Designing an antibody against a KEOPS complex subunit

A histidine near the start of a helix sits at the middle of this binding site, with a ring that can both form hydrogen bonds and lie against other side chains. It belongs to the target, a KEOPS complex subunit (or possibly one domain of it) from unclassified Candidatus Altiarchaeales. The binder is an antibody Fv, made of heavy and light variable domains.

Target sequence: MKYRAILKTTSHDAESVAKALSVDNVQLDDLRIETRMEGDFIETTVEAENAHTFLNTLDDIIYCQMVAERAVNGGKGK

Starting design: VH: DVQLQESGPGLVKPSQSLSLTCSVTGYSKTPLYLINWIRQFPGNKLEWMGYIDWDGDTVYNPSLKNRVSITRDTSKNQFFLKLNSVTAEDTARYYCTRHDIRFQYWGQGTLVTVSA VL: DIVMTQSQKFMSTSVGDRVSITCKASQNVYKFLAWYQQKPGQSPKLLIYSATRRNTGVPDRFTGSGSGTDFTLTINNMKSEDLADYFCQQLYKDPVTFGAGTKLELK

Modelled complex:
Amino acid sequence: MKYRAILKTTSHDAESVAKALSVDNVQLDDLRIETRMEGDFIETTVEAENAHTFLNTLDDIIYCQMVAERAVNGGKGK
Amino acid sequence: DVQLQESGPGLVKPSQSLSLTCSVTGYSKTPLYLINWIRQFPGNKLEWMGYIDWDGDTVYNPSLKNRVSITRDTSKNQFFLKLNSVTAEDTARYYCTRHDIRFQYWGQGTLVTVSA
Amino acid sequence: DIVMTQSQKFMSTSVGDRVSITCKASQNVYKFLAWYQQKPGQSPKLLIYSATRRNTGVPDRFTGSGSGTDFTLTINNMKSEDLADYFCQQLYKDPVTFGAGTKLELK
């Protein structure tokens, strides 16, 4: 794959957020997304053949993590 | 904020080369970007010509790969399109665009006419 | 190349209507589809990316739907300022390709 990134992000509930992000993992000829927990970090690997797909996928992962964190925090802030 | 401005000659003779400049100004939050060249023909058809990425690597539309080159001068934040061996069919409005992770920016475009 | 087909070149509509513009890809592009609006004398303006996500500043009367090969841009409560050309674009596979466009006109 021509483009590759590893996103390392954190959360106060990394396990729950990593599980939520893993729902969107894909294995295609032109796009691969894998999410795993590495200690206290969430590690998401993105590989793509197309640069536009690569950048849009990075945006989607960041957006999805924000949504998952909001759901986790909403249960705790009551 | 990011702004793009295309510039170059508006009239080019057949068989010559078309050369355009994209000048990029403003602030960007990420070093990851693409600069695309896209043209719009009379009748509004849009055609992606190619891009240059943040590492300087290029990808071209196969329909144009023998005629098109995209280069940059990072010290001036300028990007260049060259299209060789033009014909009247290359008459179009030429846009440069920037696609970073979050945002997409378009220049206003510059009209290039290929005529004898 | 992935061919993007907008089967209706022209659509007649009225202010206040709900308008749906369709786009069909010749192969699966998943959600990697964008919609653009273009008014005379202006650059294309990004409305929708990733099939369903509105770009910053785009009114919520614009919605995108679909995935895979069949996509729809819907304008709820059509306004006169929405009279424009609309283009779809796939960004899944090089070369990046556009639909031929749909022009909205008043009845």

Structures and outcomes alike are computed, not measured, with each substitution's effect inferred from a predicted interface. Numbering is sequential along each chain. Binder residues are marked heavy or light, and unmarked residues are the target's.

At the start, that histidine, H52, is surrounded by heavy L34, heavy N36, heavy Y51, heavy H99, light L91 and light V96. The heavy chain also covers Y3, F54 and L55, while light K31 and light R53 bring positive charge to the acidic patch at D59 and D60.

What does heavy L32->V/V59->K do? Predicted binding is essentially unchanged. In CDR-H1, the leucine brushes L55 and L58, and the shorter valine reaches only L55. In CDR-H2, the lysine trades a faint contact with K2 for one with E49, without forming a salt bridge. Both positions seem peripheral, and the starting design remains the running best.

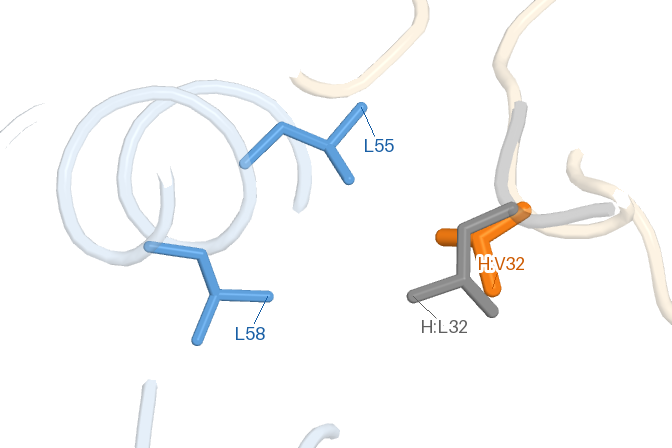
Heavy L32->V, with the old side chain in gray, the new one in orange and target L55 and L58 in blue. Throughout, dashed lines are the polar contacts of just the one model drawn; the text goes by what most predictions agree on, which may be fewer bonds.

How does heavy D100->I, in CDR-H3, compare? The calculation finds little difference, so it is not kept. The aspartate only grazes L55, and the isoleucine finds no consistent partner, although heavy Y51 gains a hydrogen bond to the A51 backbone. Added hydrophobic surface presumably offers little unless it meets the target.

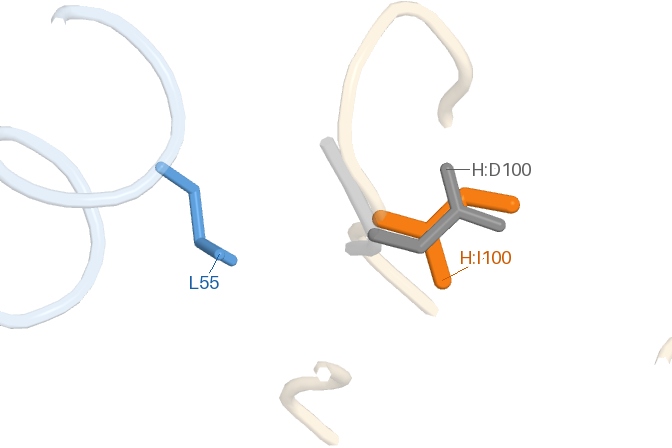
Heavy D100->I, shown with target L55.

What follows from heavy L34->F, in CDR-H1? Predicted binding is improved, and this variant becomes the running best. Like the leucine, the phenylalanine rests against A51, H52 and L55, but its broad ring may fill that space more fully. Nearby, heavy Y51 bonds to the A51 backbone, heavy D53 settles against Y3, and heavy W54 meets A51. The gain comes even though heavy H99 loses its packing with H52 and L55 and its hydrogen bond to N56.

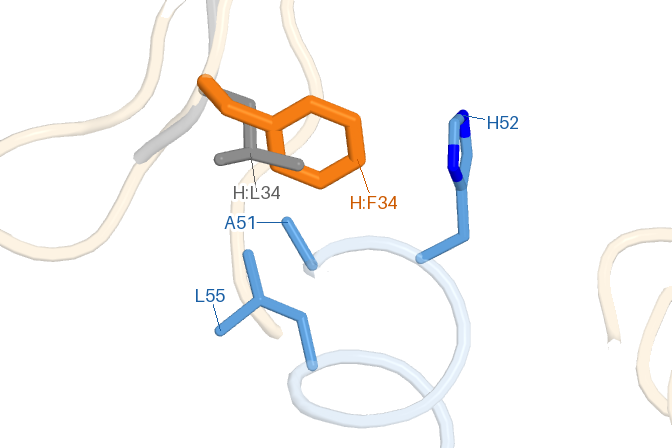
Heavy L34->F beside target A51, H52 and L55.

What is the effect of light R53->W/L91->T? The predicted effect is negative, and the pair is dropped. In CDR-L2, the arginine forms salt bridges with D59 and D60. Tryptophan still lies against Y63 and hydrogen-bonds to D60, but it has no charge to offer. In CDR-L3, threonine preserves the leucine's contact with H52 and backbone hydrogen bond to T53. Elsewhere, light Y49 meets D59 and light F32 leaves N56. The lost charge is the likeliest cause, though neither substitution is tested alone.

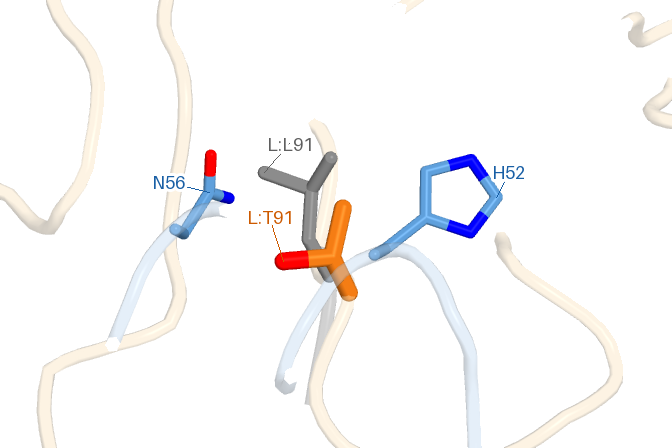
Light L91->T with target H52 and N56.

Does heavy L32->I make a difference? Hardly any is predicted, and the running best stands. Isoleucine sits more firmly against L55 than leucine does, and light Y92 picks up L28, but heavy W54 slips away from A51 and L55. These shifts may cancel out.

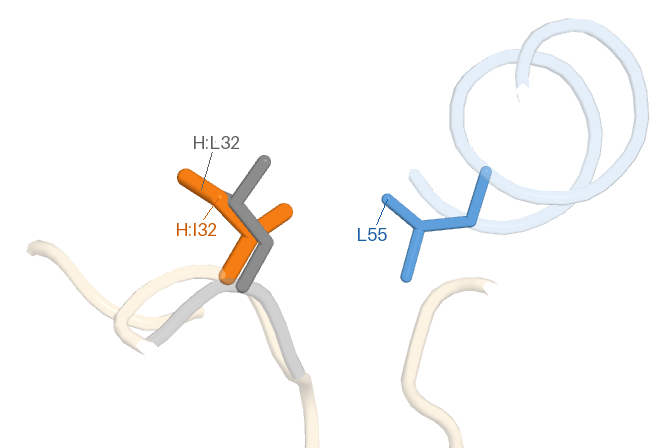
Heavy L32->I next to target L55.

And heavy L32->M? The predicted effect is again neutral, so leucine stays. The flexible methionine skims F54, L55 and L58, where leucine skims only L55, and heavy W54 loses its contact with A51. This position appears to accept several hydrophobic shapes without much preference.

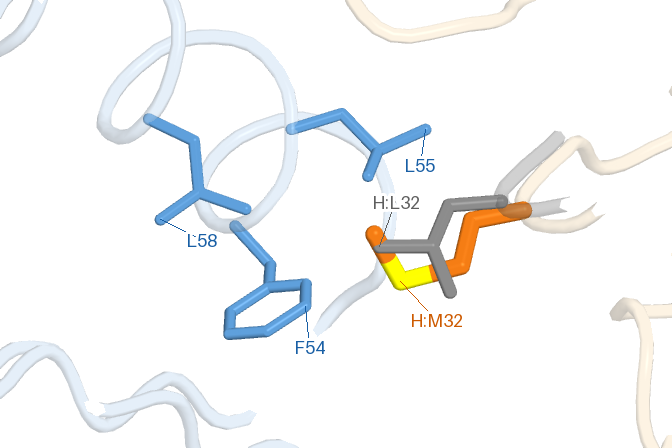
Heavy L32->M with target F54, L55 and L58.

How does heavy H99->F/light R53->K fare? It is disfavored by the calculation and set aside. In CDR-H3, phenylalanine presses against H52, which the histidine now only brushes. On the light chain, lysine keeps the charge, the D60 salt bridge and the Y63 contact, but lacks the bridge to D59. Arginine's broad charged tip may suit this patch better, although the new phenylalanine could also be responsible.

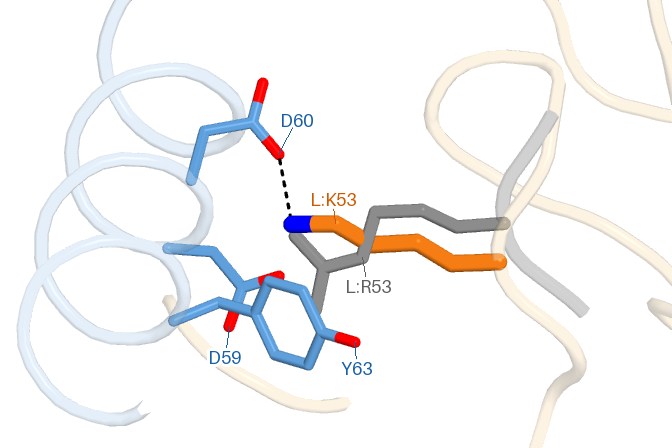
Light R53->K with target D59, D60 and Y63.

What about heavy N36->F/D57->Y? The result is a predicted gain, and both substitutions join the running best. In CDR-H1, asparagine's hydrogen bond to H52 gives way to an aromatic ring lying against it, while light D94 and the light L91 backbone take up hydrogen bonds to H52. In CDR-H2, tyrosine stays against K2 but gives up the aspartate's salt bridge. Heavy L32 also closes on L55, whereas heavy W54 loses A51, heavy I101 loses L58, and light R53 loses its bridge to D60. Enclosing H52 while still satisfying its polar atoms may explain the gain, but the credit cannot be divided between the two substitutions.

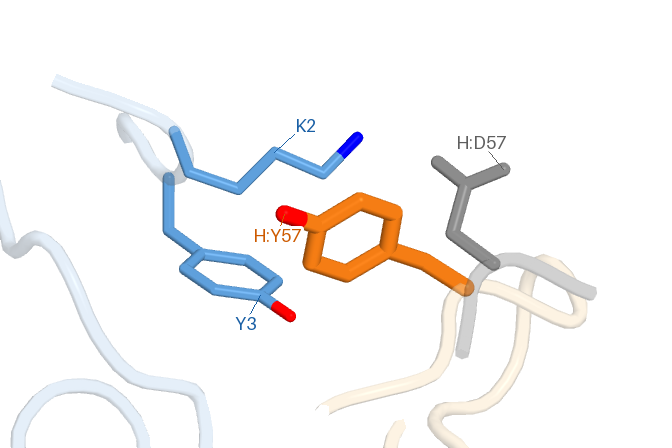
Heavy D57->Y alongside target K2 and Y3.

What happens with heavy D55->E, in CDR-H2? Predicted binding stays about level, and the aspartate is retained. It has no stable contact with the target, and the longer glutamate only just reaches K2, with no salt bridge. Heavy Y51 adds a contact with N50, to no evident effect.

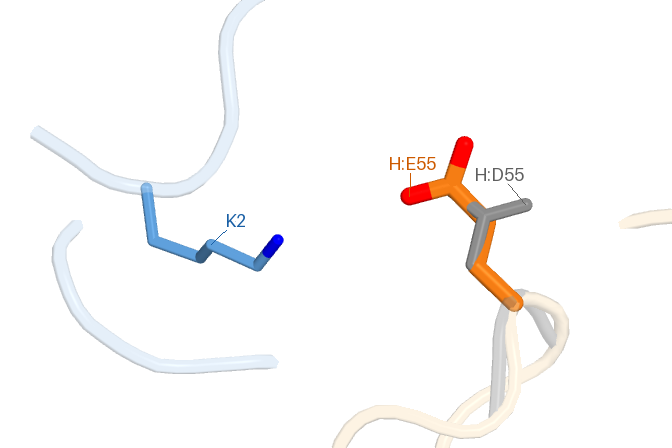
Heavy D55->E near target K2.

Where does heavy F36->Y/D53->N lead? To a large predicted loss, and the variant is discarded. In the running best, heavy F36 lies against H52, and heavy D53 in CDR-H2 both touches Y3 and hydrogen-bonds to it. The variant cannot be placed reliably on the target, so there are no new contacts to explain the result. An added hydroxyl might crowd H52, or the neutral amide might be a poorer partner for Y3, but both ideas are conjecture.

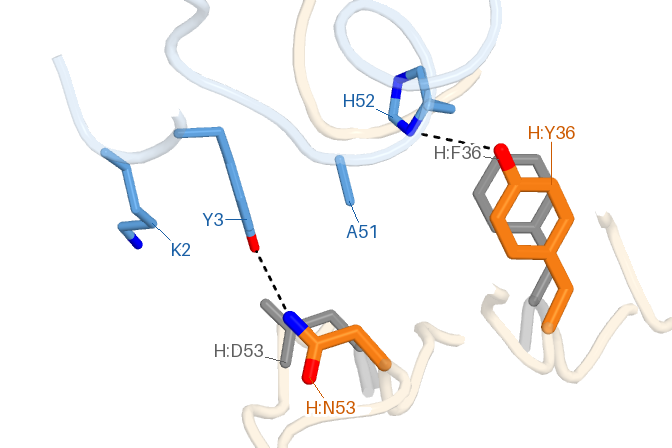
Heavy F36->Y/D53->N with target K2, Y3, A51 and H52.

What does the calculation make of light Y49->F/S50->L? The predicted effect is positive, making this the running best. The framework residue at light position 49 grazes D59 with or without its hydroxyl. Next door in CDR-L2, serine's hydrogen bond to N56 is replaced by leucine resting against D60. Even an acidic residue has carbon atoms to pack against, and covering them may help, though the two substitutions are never separated.

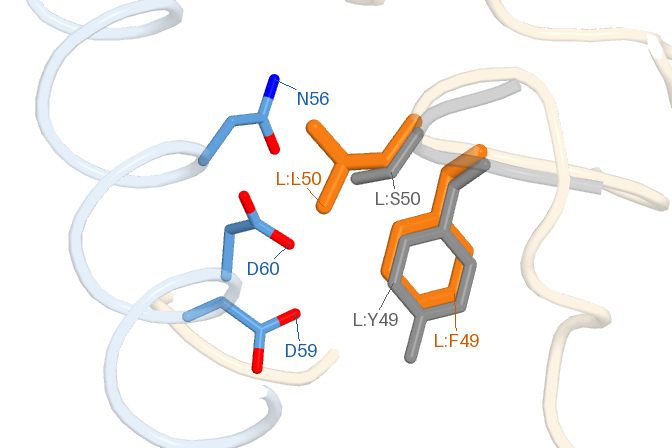
Light Y49->F/S50->L with target N56, D59 and D60.

How does heavy F34->Y/D53->T turn out? Predicted binding is reduced, so neither substitution is kept. Tyrosine meets A51, H52 and L55 just as phenylalanine does, but threonine loses the aspartate's hydrogen bond and only skims Y3 and A51. Heavy W54 also leaves L55 and light L91 loses its backbone bond to T53, while light L50 gains N56. The looser hold on Y3 is a plausible cause, though the added hydroxyl may contribute.

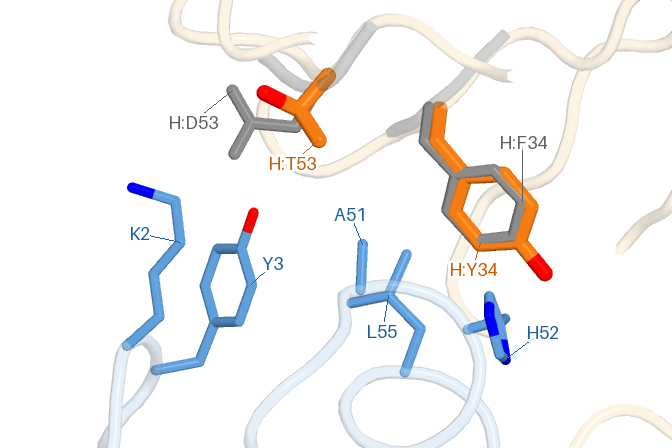
Heavy F34->Y/D53->T with target K2, Y3, A51, H52 and L55.

What does heavy D55->E do in the present running best? Once more, predicted binding is unchanged and the substitution is left behind. Glutamate makes a glancing contact with K2 where aspartate has no steady partner. Bringing opposite charges near each other does not ensure a salt bridge.

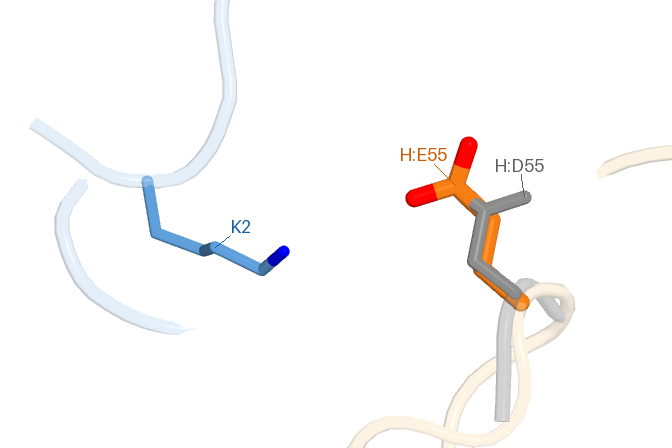
Heavy D55->E, shown with target K2.

What comes of light F32->M, in CDR-L1? The calculation has no clear preference, and phenylalanine stays. Its ring covers L31, T53 and N56, whereas methionine lies along N56 and T57. Light Y30 picks up V26 and L31, and light L50 reaches N56, so the neighbours may make up for the missing ring.

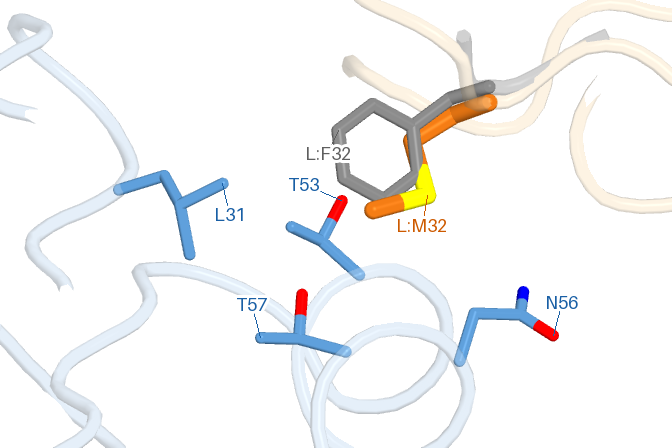
Light F32->M among target L31, T53, N56 and T57.

Does light L50->M shift the balance? It brings no appreciable predicted gain or loss and is not adopted. Methionine keeps leucine's contact with D60 and adds N56, while heavy I101 meets L55 and light R53 regains its bridge to D60. The contacts do not explain why these additions count for so little.

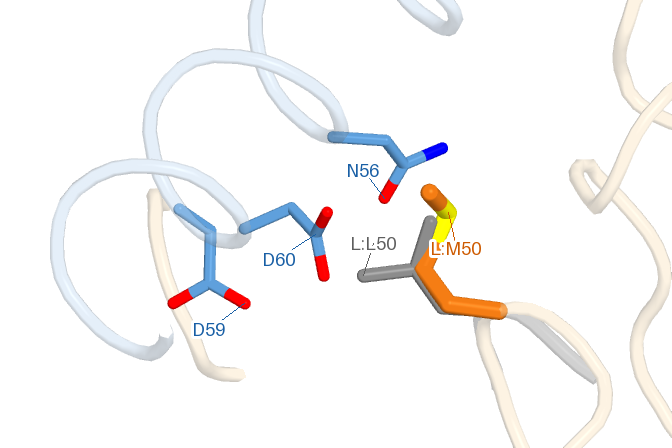
Light L50->M with target N56, D59 and D60.

The best design overall carries heavy L34->F/N36->F/D57->Y and light Y49->F/S50->L. Its predicted binding is greatly improved over the start, and its interface is modelled with confidence.

Final design: VH: DVQLQESGPGLVKPSQSLSLTCSVTGYSKTPLYFIFWIRQFPGNKLEWMGYIDWDGYTVYNPSLKNRVSITRDTSKNQFFLKLNSVTAEDTARYYCTRHDIRFQYWGQGTLVTVSA VL: DIVMTQSQKFMSTSVGDRVSITCKASQNVYKFLAWYQQKPGQSPKLLIFLATRRNTGVPDRFTGSGSGTDFTLTINNMKSEDLADYFCQQLYKDPVTFGAGTKLELK

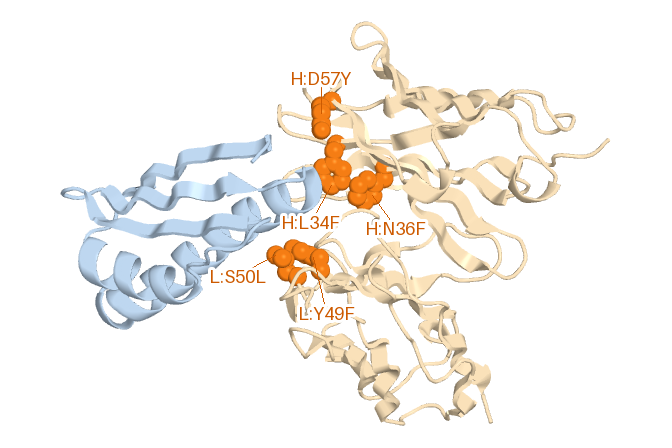
The whole final complex, with the target in pale blue, the binder in pale orange and side chains that differ from the start as orange spheres.

The predictions favor an aromatic enclosure for H52 and its neighbours A51 and L55, built from heavy F34, heavy F36 and heavy Y51, with hydrogen bonds from light D94 and the CDR-L3 backbone. Only heavy F34 shows its benefit in isolation. Beside this core, the favored design has heavy W54 across Y3, F54 and L55, heavy D53 hydrogen-bonded to Y3, and aromatic heavy Y57 against K2. At the acidic patch, it pairs light R53 with D59 and light K31 with D60, with a hydrophobic leucine or methionine at light position 50.

The predictions argue against replacing light R53 or heavy D53, even conservatively, and against adding hydroxyls to heavy F34 or heavy F36, although each warning rests on paired substitutions. They are largely indifferent to the changes tried at heavy positions 32, 55, 59 and 100, on the edge of the interface.